# Substitutions in a nanobody against a bacterial four helix bundle protein

Target, a bacterial four helix bundle protein: MQGGYKDLIVWQKAKGFCVNIYKLTELFPDSEKFGLISQLRRASVSIPSNIAEGSKRNTTKDQKQFYAIAYGSGAEIETQLEISKELFSSLRLNIENLENDLVEIMKMLNKLRTTN

Starting nanobody: QVQLVESGGSLVQPGGSLRLSCAASGRTSSIYAMGWFRQAPGKEREFVAAIIWISGYTNYADSAKGRFTLSRDNTKNTVYLQMNSLKPDDTAVYYCAALGRGLRISDADSADYWGQGTQVTVSS

In silico complex, binder last:
Amino acid sequence: MQGGYKDLIVWQKAKGFCVNIYKLTELFPDSEKFGLISQLRRASVSIPSNIAEGSKRNTTKDQKQFYAIAYGSGAEIETQLEISKELFSSLRLNIENLENDLVEIMKMLNKLRTTN
Amino acid sequence: QVQLVESGGSLVQPGGSLRLSCAASGRTSSIYAMGWFRQAPGKEREFVAAIIWISGYTNYADSAKGRFTLSRDNTKNTVYLQMNSLKPDDTAVYYCAALGRGLRISDADSADYWGQGTQVTVSS
């Protein structure tokens, strides 16, 4: 197999999304350093990390467990971005762009975790 | 929509070099990755090389490694395939693809858009 997990489109998109969450949260107020900033960054790192770990597992059942963890982290971020839009209205367009990227990632993860 | 236009295909002798270009137009901000596939007569379309636009990650088919180099120009929305040490087995129609769906960037099923193709012929 060429490229391993780096050849996976969903892994590449999730990694790019994670970088963009770090960039977005640089614009959040310092009062959120241990709140939304920390929570968003942790959850966003979890997506590509669990995709990569799932791709290394030998059984479909094991792979799906990691893809499900990645999917759950995506759902967590969906909620946190909705909250962030209400708290930081000046960043609404930035946040909506990331929400659109996340929709694509979540569709791909749903396929991987449900197979068939 | 995205339109892809390939150019640079021609007849060359074995051992020669060619550079293929693929220019993207239309809604190019939606392009996630671009790559090259090829199809020889009587064979299925096969992966050659692809690049992820934002990260620069590249993947090459085994038949291309060490001989072909994929590069991009972000300002022109163009990818280039430099093909060196060409062999008769490289003879094919080369297709540019915009890739963003499916599972892997090396799969033809991941292509959202295809170009019309450019003919490369390696013959003495």

The site comprises target Y5, K6, D7, I9, Q12, K13, E104, M108 and K111 in helices, and Q2, G3, G4 and L8 in loops. The nanobody meets it with its binding loops, CDR1, CDR2 and CDR3. Numbering is sequential along each chain, with no antibody scheme.

All structures and binding effects here are model predictions, not experimental findings. Each round alters the current lead, initially the starting nanobody.

## Round 1: R104K

What happens when lysine replaces R104 in CDR3?

Predicted affinity decreases. Arginine forms a salt bridge with target D7, hydrogen-bonds to the G4 backbone and packs against D7 and L8. The variant cannot be placed reliably, but lysine keeps the charge, suggesting that arginine's broad, hydrogen-bonding tip matters too.

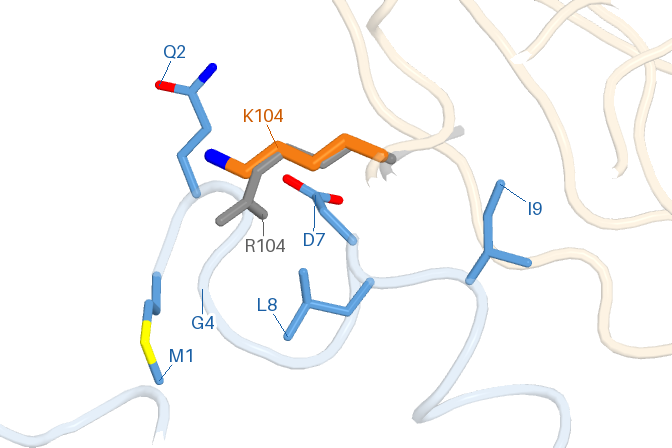
R104K near target G4, D7 and L8, with the old side chain gray, the new one orange and target residues blue. Only one of the repeated predictions is pictured each time, with dashes for its possible hydrogen bonds; some don't hold up in repeat predictions, and the text doesn't count them.

## Round 2: G100S and S110G

How do G100S and S110G fare in CDR3?

The pair scores below the current lead. G100 only grazes target I9, K13 and M108, and S110 grazes I9. Such faint contacts explain little, and the new pose is uncertain.

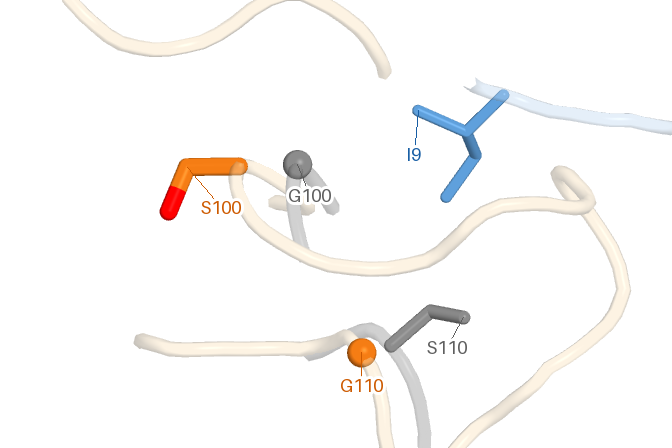
G100S and S110G near target I9, overlaid on the earlier pose.

## Round 3: I52Q and I105V

What follows from I52Q in CDR2 with I105V in CDR3?

Predicted affinity decreases sharply. I52 rests against target Q12, while I105 packs against I9 and shares a backbone hydrogen bond with D7. No dependable pose emerges; either the polar glutamine or the shorter valine could weaken the packing.

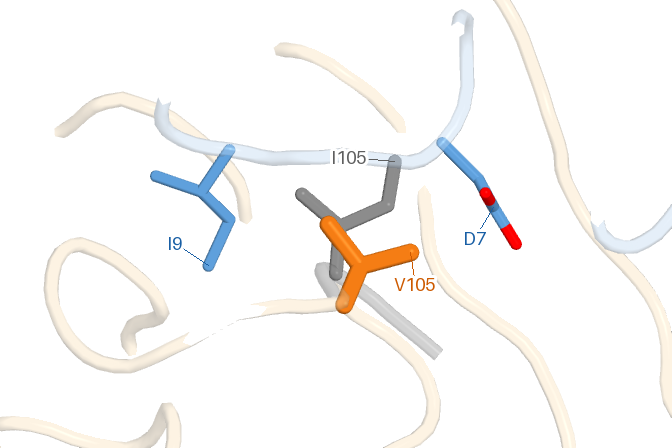
I105V beside target D7 and I9.

## Round 4: L103W and R104I

What do L103W and R104I do in CDR3?

They are predicted to destabilize the complex greatly. L103 lies against target L8 and L112, its backbone bonded to I9. The variant's placement is unclear, but tryptophan may crowd this spot, and isoleucine cannot make arginine's salt bridge with target D7.

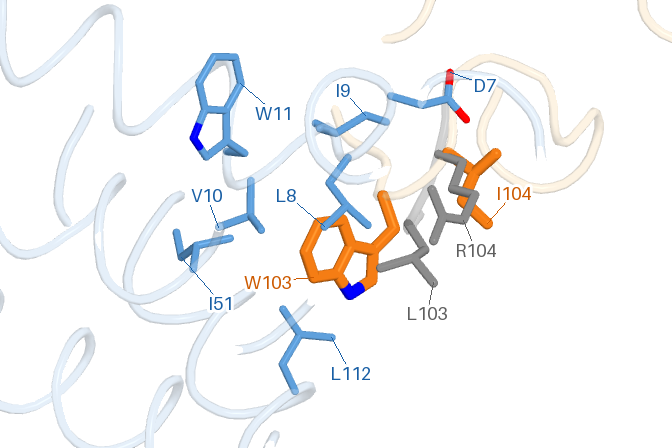
L103W and R104I near target D7, L8, I9 and L112, overlaid on the earlier pose.

## Round 5: G102I

What if G102 in CDR3 becomes isoleucine?

The predicted effect is strongly negative. Glycine only brushes target I9 and M108. With no trustworthy pose for the variant, one can only infer that the loop needs glycine's small size or backbone freedom.

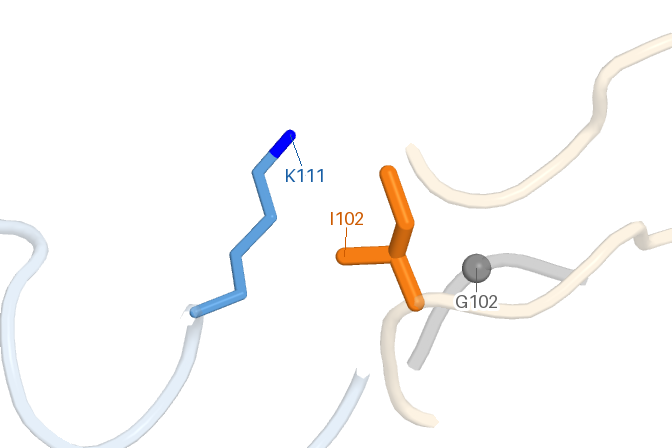
G102I near target K111.

## Round 6: I52R and S106P

Where does I52R in CDR2 with S106P in CDR3 rank?

It ranks far lower, with no convincing pose. Arginine puts a long, charged chain where I52 packs against target Q12, and proline removes the hydroxyl that hydrogen-bonds to target D7. Either could be responsible.

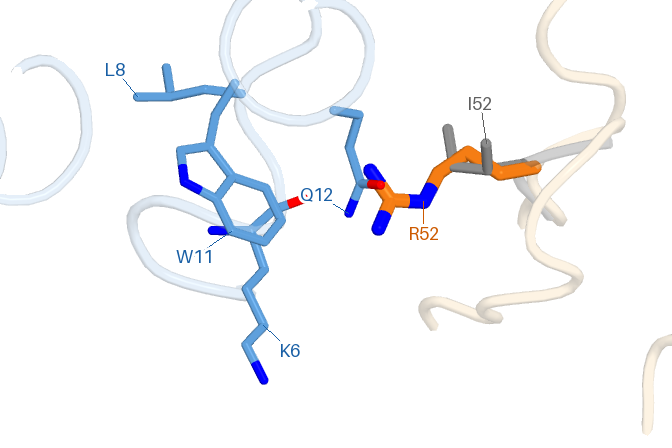
I52R near target K6, L8, W11 and Q12, overlaid on the earlier pose.

## Round 7: G100E and S106Y

What comes of G100E and S106Y in CDR3?

Predicted affinity decreases. Glutamate adds charge and bulk where glycine scarcely meets the target, and tyrosine's hydroxyl may reach too far to replace serine's bond to target D7. The pose is too uncertain to tell.

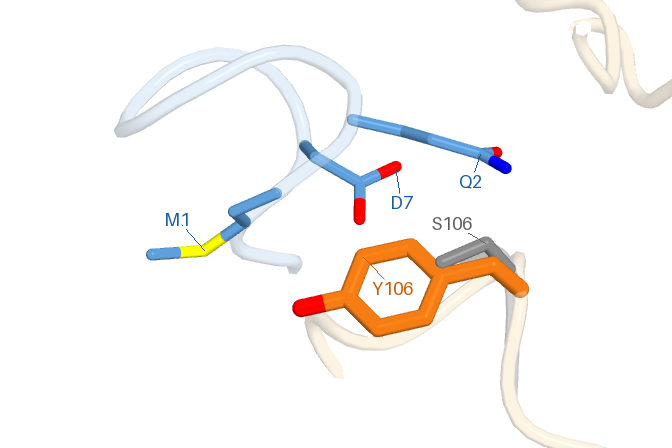
S106Y near target M1, Q2 and D7, overlaid on the earlier pose.

## Round 8: G102A and L103P

How does the complex respond to G102A and L103P in CDR3?

The variant scores far below the current lead and has no reliable pose. Proline lacks a backbone NH, which could disrupt the pairing of position 103 with target I9. Alanine may also restrict the loop, as isoleucine may in round 5.

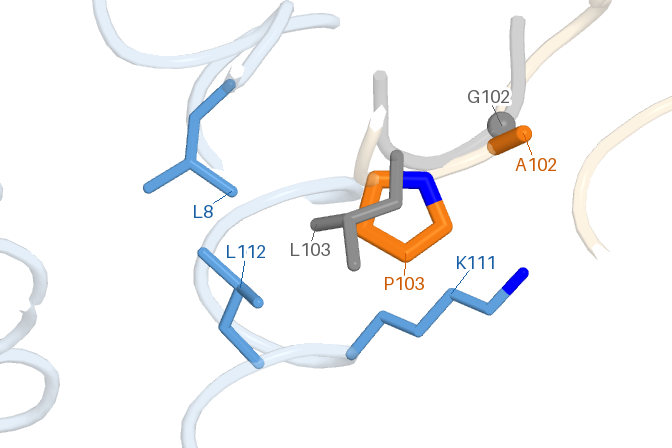
G102A and L103P near target L8, K111 and L112.

## Round 9: N59R and R104T

What is the effect of N59R in CDR2 with R104T in CDR3?

The predicted effect is negative. Both original side chains engage target D7, N59 by a hydrogen bond and R104 by a salt bridge. The pose is doubtful, but moving the arginine apparently fails to recreate that arrangement.

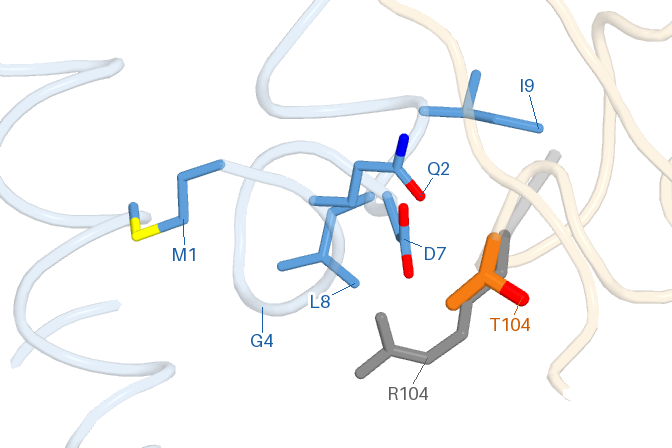
R104T near target G4, D7 and L8.

## Round 10: S55R

What happens with arginine in place of S55 in CDR2?

The variant ranks lower. Serine sits at the fringe of target Q12 and K15. Arginine might crowd the former or repel the latter, though no clear pose shows this.

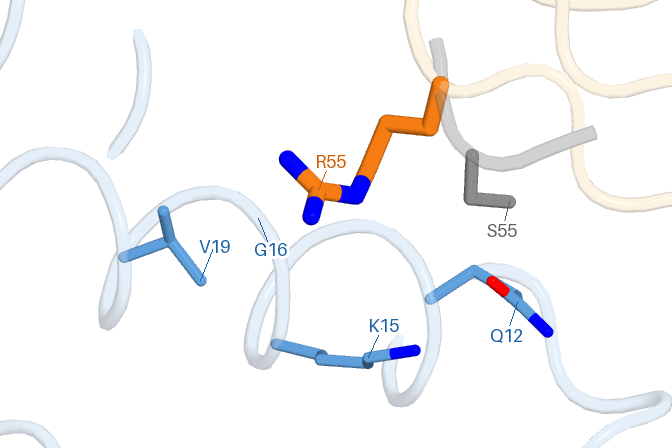
S55R near target Q12, K15, G16 and V19.

## Round 11: I105H and S110F

How do I105H and S110F compare with the current lead?

Predicted affinity decreases steeply, and the pose is unresolved. Polar histidine may cover target I9 less well than I105 does, or phenylalanine may be too bulky where S110 just skirts I9. Both sit in CDR3, and their effects cannot be separated.

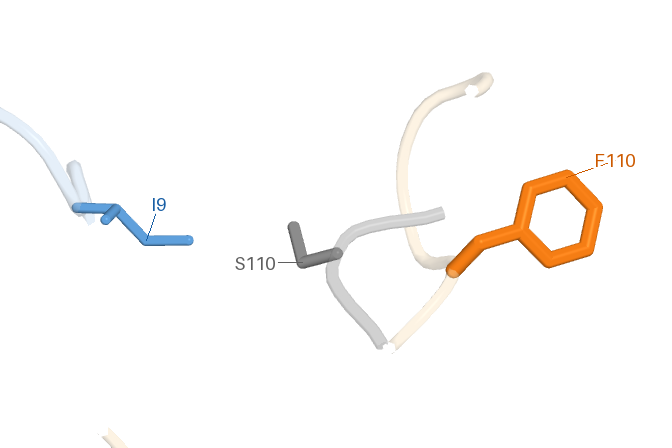
S110F near target I9, overlaid on the earlier pose.

## Round 12: L99F

What does phenylalanine do in place of L99 in CDR3?

Predicted affinity increases, making this the current lead. Leucine has no lasting target contact, and phenylalanine only brushes target I9. Elsewhere, binder Y32 gains packing with target M108, I52 with I9, and S55 a hydrogen bond to Q12, while L103 leaves L8. The ring may therefore work indirectly, by reseating the loops.

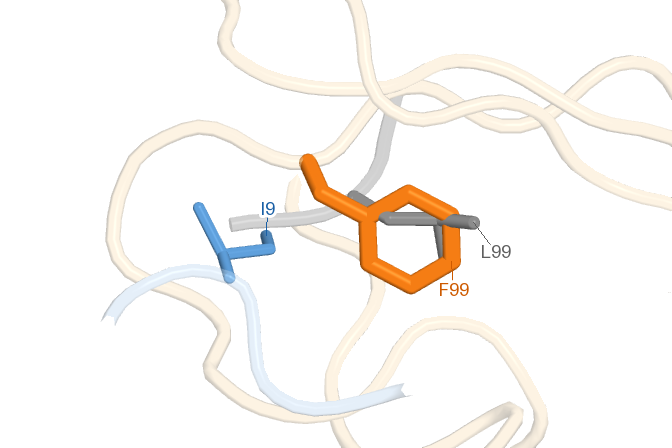
L99F near target I9, with the old binder overlaid on the new pose.

## Round 13: Y57S

What if Y57 in CDR2 becomes serine?

The change is predicted to destabilize the complex severely. Tyrosine lies against target K6, D7 and Q12 and hydrogen-bonds to D7. The variant cannot be positioned with confidence, but serine probably lacks the surface and reach for these jobs.

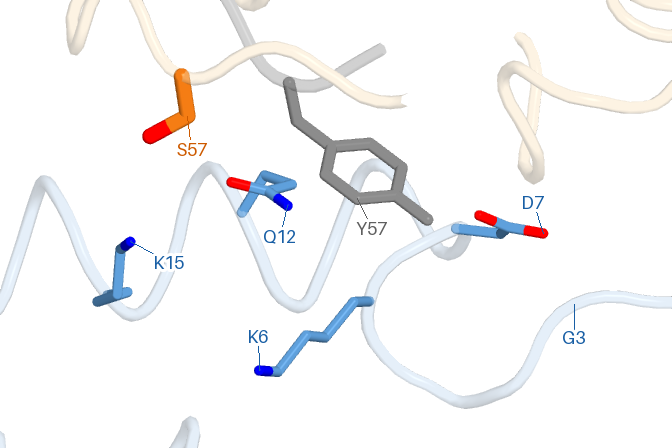
Y57S near target K6, D7 and Q12.

## Round 14: L103G

How does glycine fare in place of L103 in CDR3?

It scores above the current lead and is carried forward. Leucine's packing against target M108, K111 and L112 disappears, while the backbone hydrogen bond with I9 remains. Binder R101 loses a backbone hydrogen bond to target K111 and sits near its like charge. These contacts do not explain the gain; glycine may let the loop relax.

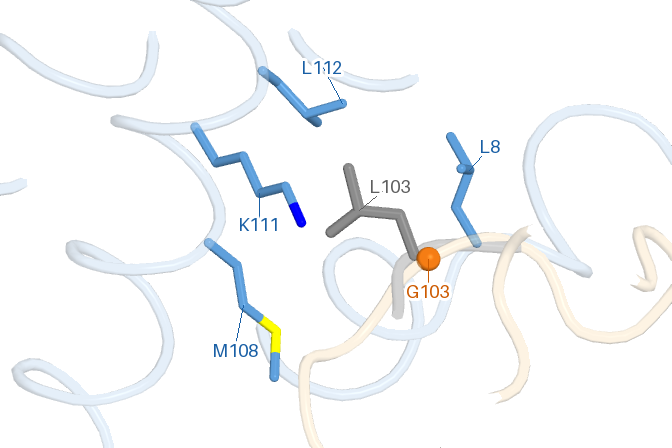
L103G near target L8, M108, K111 and L112.

## Round 15: Y32L and G103L

What results from Y32L in CDR1 with G103L in CDR3?

The pair ranks lower. L32 keeps tyrosine's packing with target I9 and M108 but loses K13 and E104, and binder A33 leaves I9. L103 regains target K111 and L112, and binder R101 is no longer close to K111's charge. Reversing round 14 plausibly contributes, so the cost of Y32L alone is unknown.

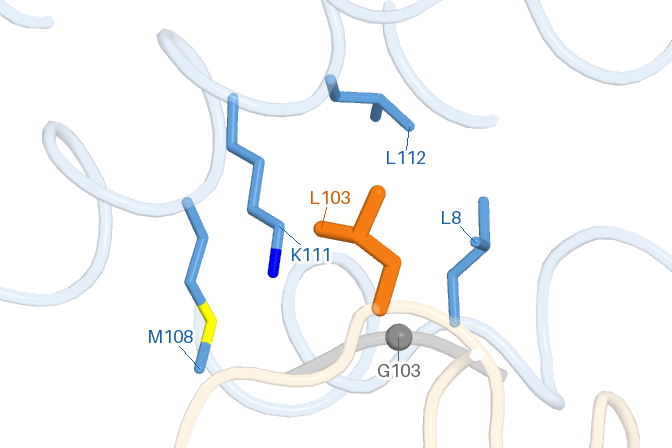
G103L near target L8, M108, K111 and L112.

## Round 16: I54V and S110D

What do I54V in CDR2 and S110D in CDR3 change?

The predicted effect is positive, and both join the current lead. I54 packs against target K13, whereas the smaller valine meets both Q12 and K13. Neither serine nor aspartate at 110 holds a target contact. A snugger valine could explain the gain, but neither substitution is tested alone.

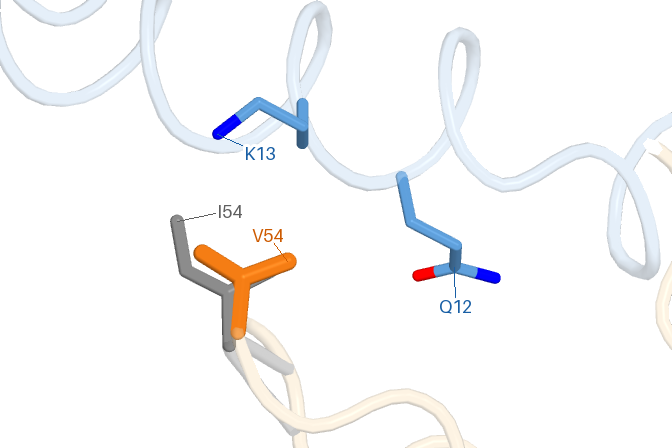
I54V beside target Q12 and K13.

## Round 17: Y32E and W53F

Where do Y32E in CDR1 and W53F in CDR2 leave the design?

They are predicted to stabilize the complex, and both are kept. E32 retains packing with target I9, K13 and M108 and adds a salt bridge to K13, although it trades packing with E104 for a nearby like charge. Position 53 has no persistent target contact before or after. The salt bridge is a plausible cause, but W53F may contribute.

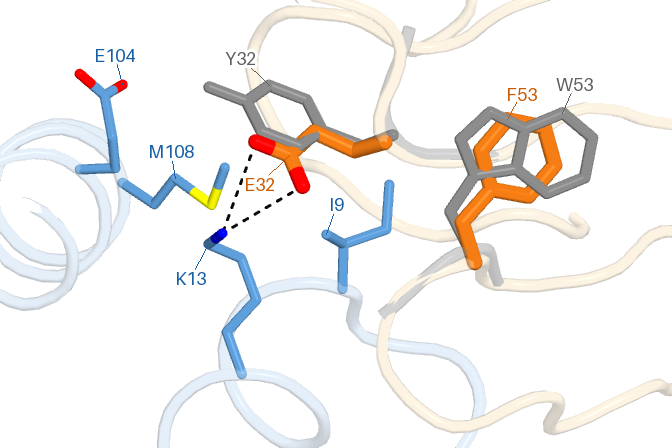
Y32E and W53F, with target I9, K13, E104 and M108.

## Round 18: I105L and S106K

How do I105L and S106K perform in CDR3?

Predicted affinity decreases. L105 keeps the backbone bond and packing with target D7 but loses I9. K106, despite its complementary charge, only grazes D7 where serine hydrogen-bonds to it, and binder N59 stops packing against D7. Shape seems to matter here, though the substitutions are not separated.

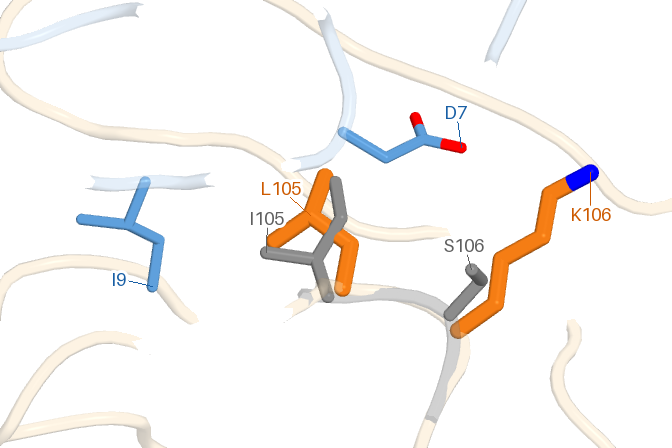
I105L and S106K beside target D7 and I9.

## The final design

The best design comes from round 17 and carries Y32E, W53F, I54V, L99F, L103G and S110D. It ranks far higher than the start, with a confidently predicted interface.

Final nanobody: QVQLVESGGSLVQPGGSLRLSCAASGRTSSIEAMGWFRQAPGKEREFVAAIIFVSGYTNYADSAKGRFTLSRDNTKNTVYLQMNSLKPDDTAVYYCAAFGRGGRISDADDADYWGQGTQVTVSS

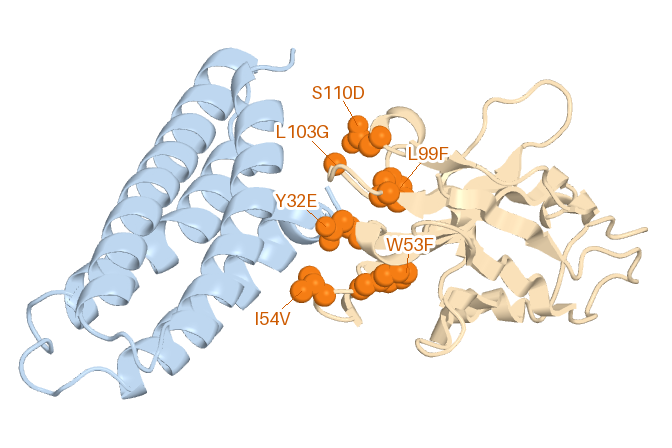
The final complex, with the target pale blue, the binder pale orange and the side chains that differ from the start as orange spheres.

## What does this target want from a binder?

The predictions favor an interface centered on target D7 and I9. D7 takes hydrogen bonds from binder Y57, N59 and S106 and from the backbone of I105. I9 pairs with the backbone of binder G103 and is covered by side chains including I52, F99 and I105. Binder R104 bonds to the target G4 backbone and packs against D7 and L8, although its starting salt bridge is absent from the final model.

Around target Q12 and K13, the predictions favor compact binder residues, V54 and S55, and an acidic side chain at 32, though V54 and E32 each arrive with another substitution.

They disfavor serine for Y57, lysine for R104, arginine at 55 and bulk at 102. Every variant altering I52, G100, I105 or S106 also ranks lower, always as part of a pair. More contact is not always favored: at binder position 103, glycine scores above a well-packed leucine.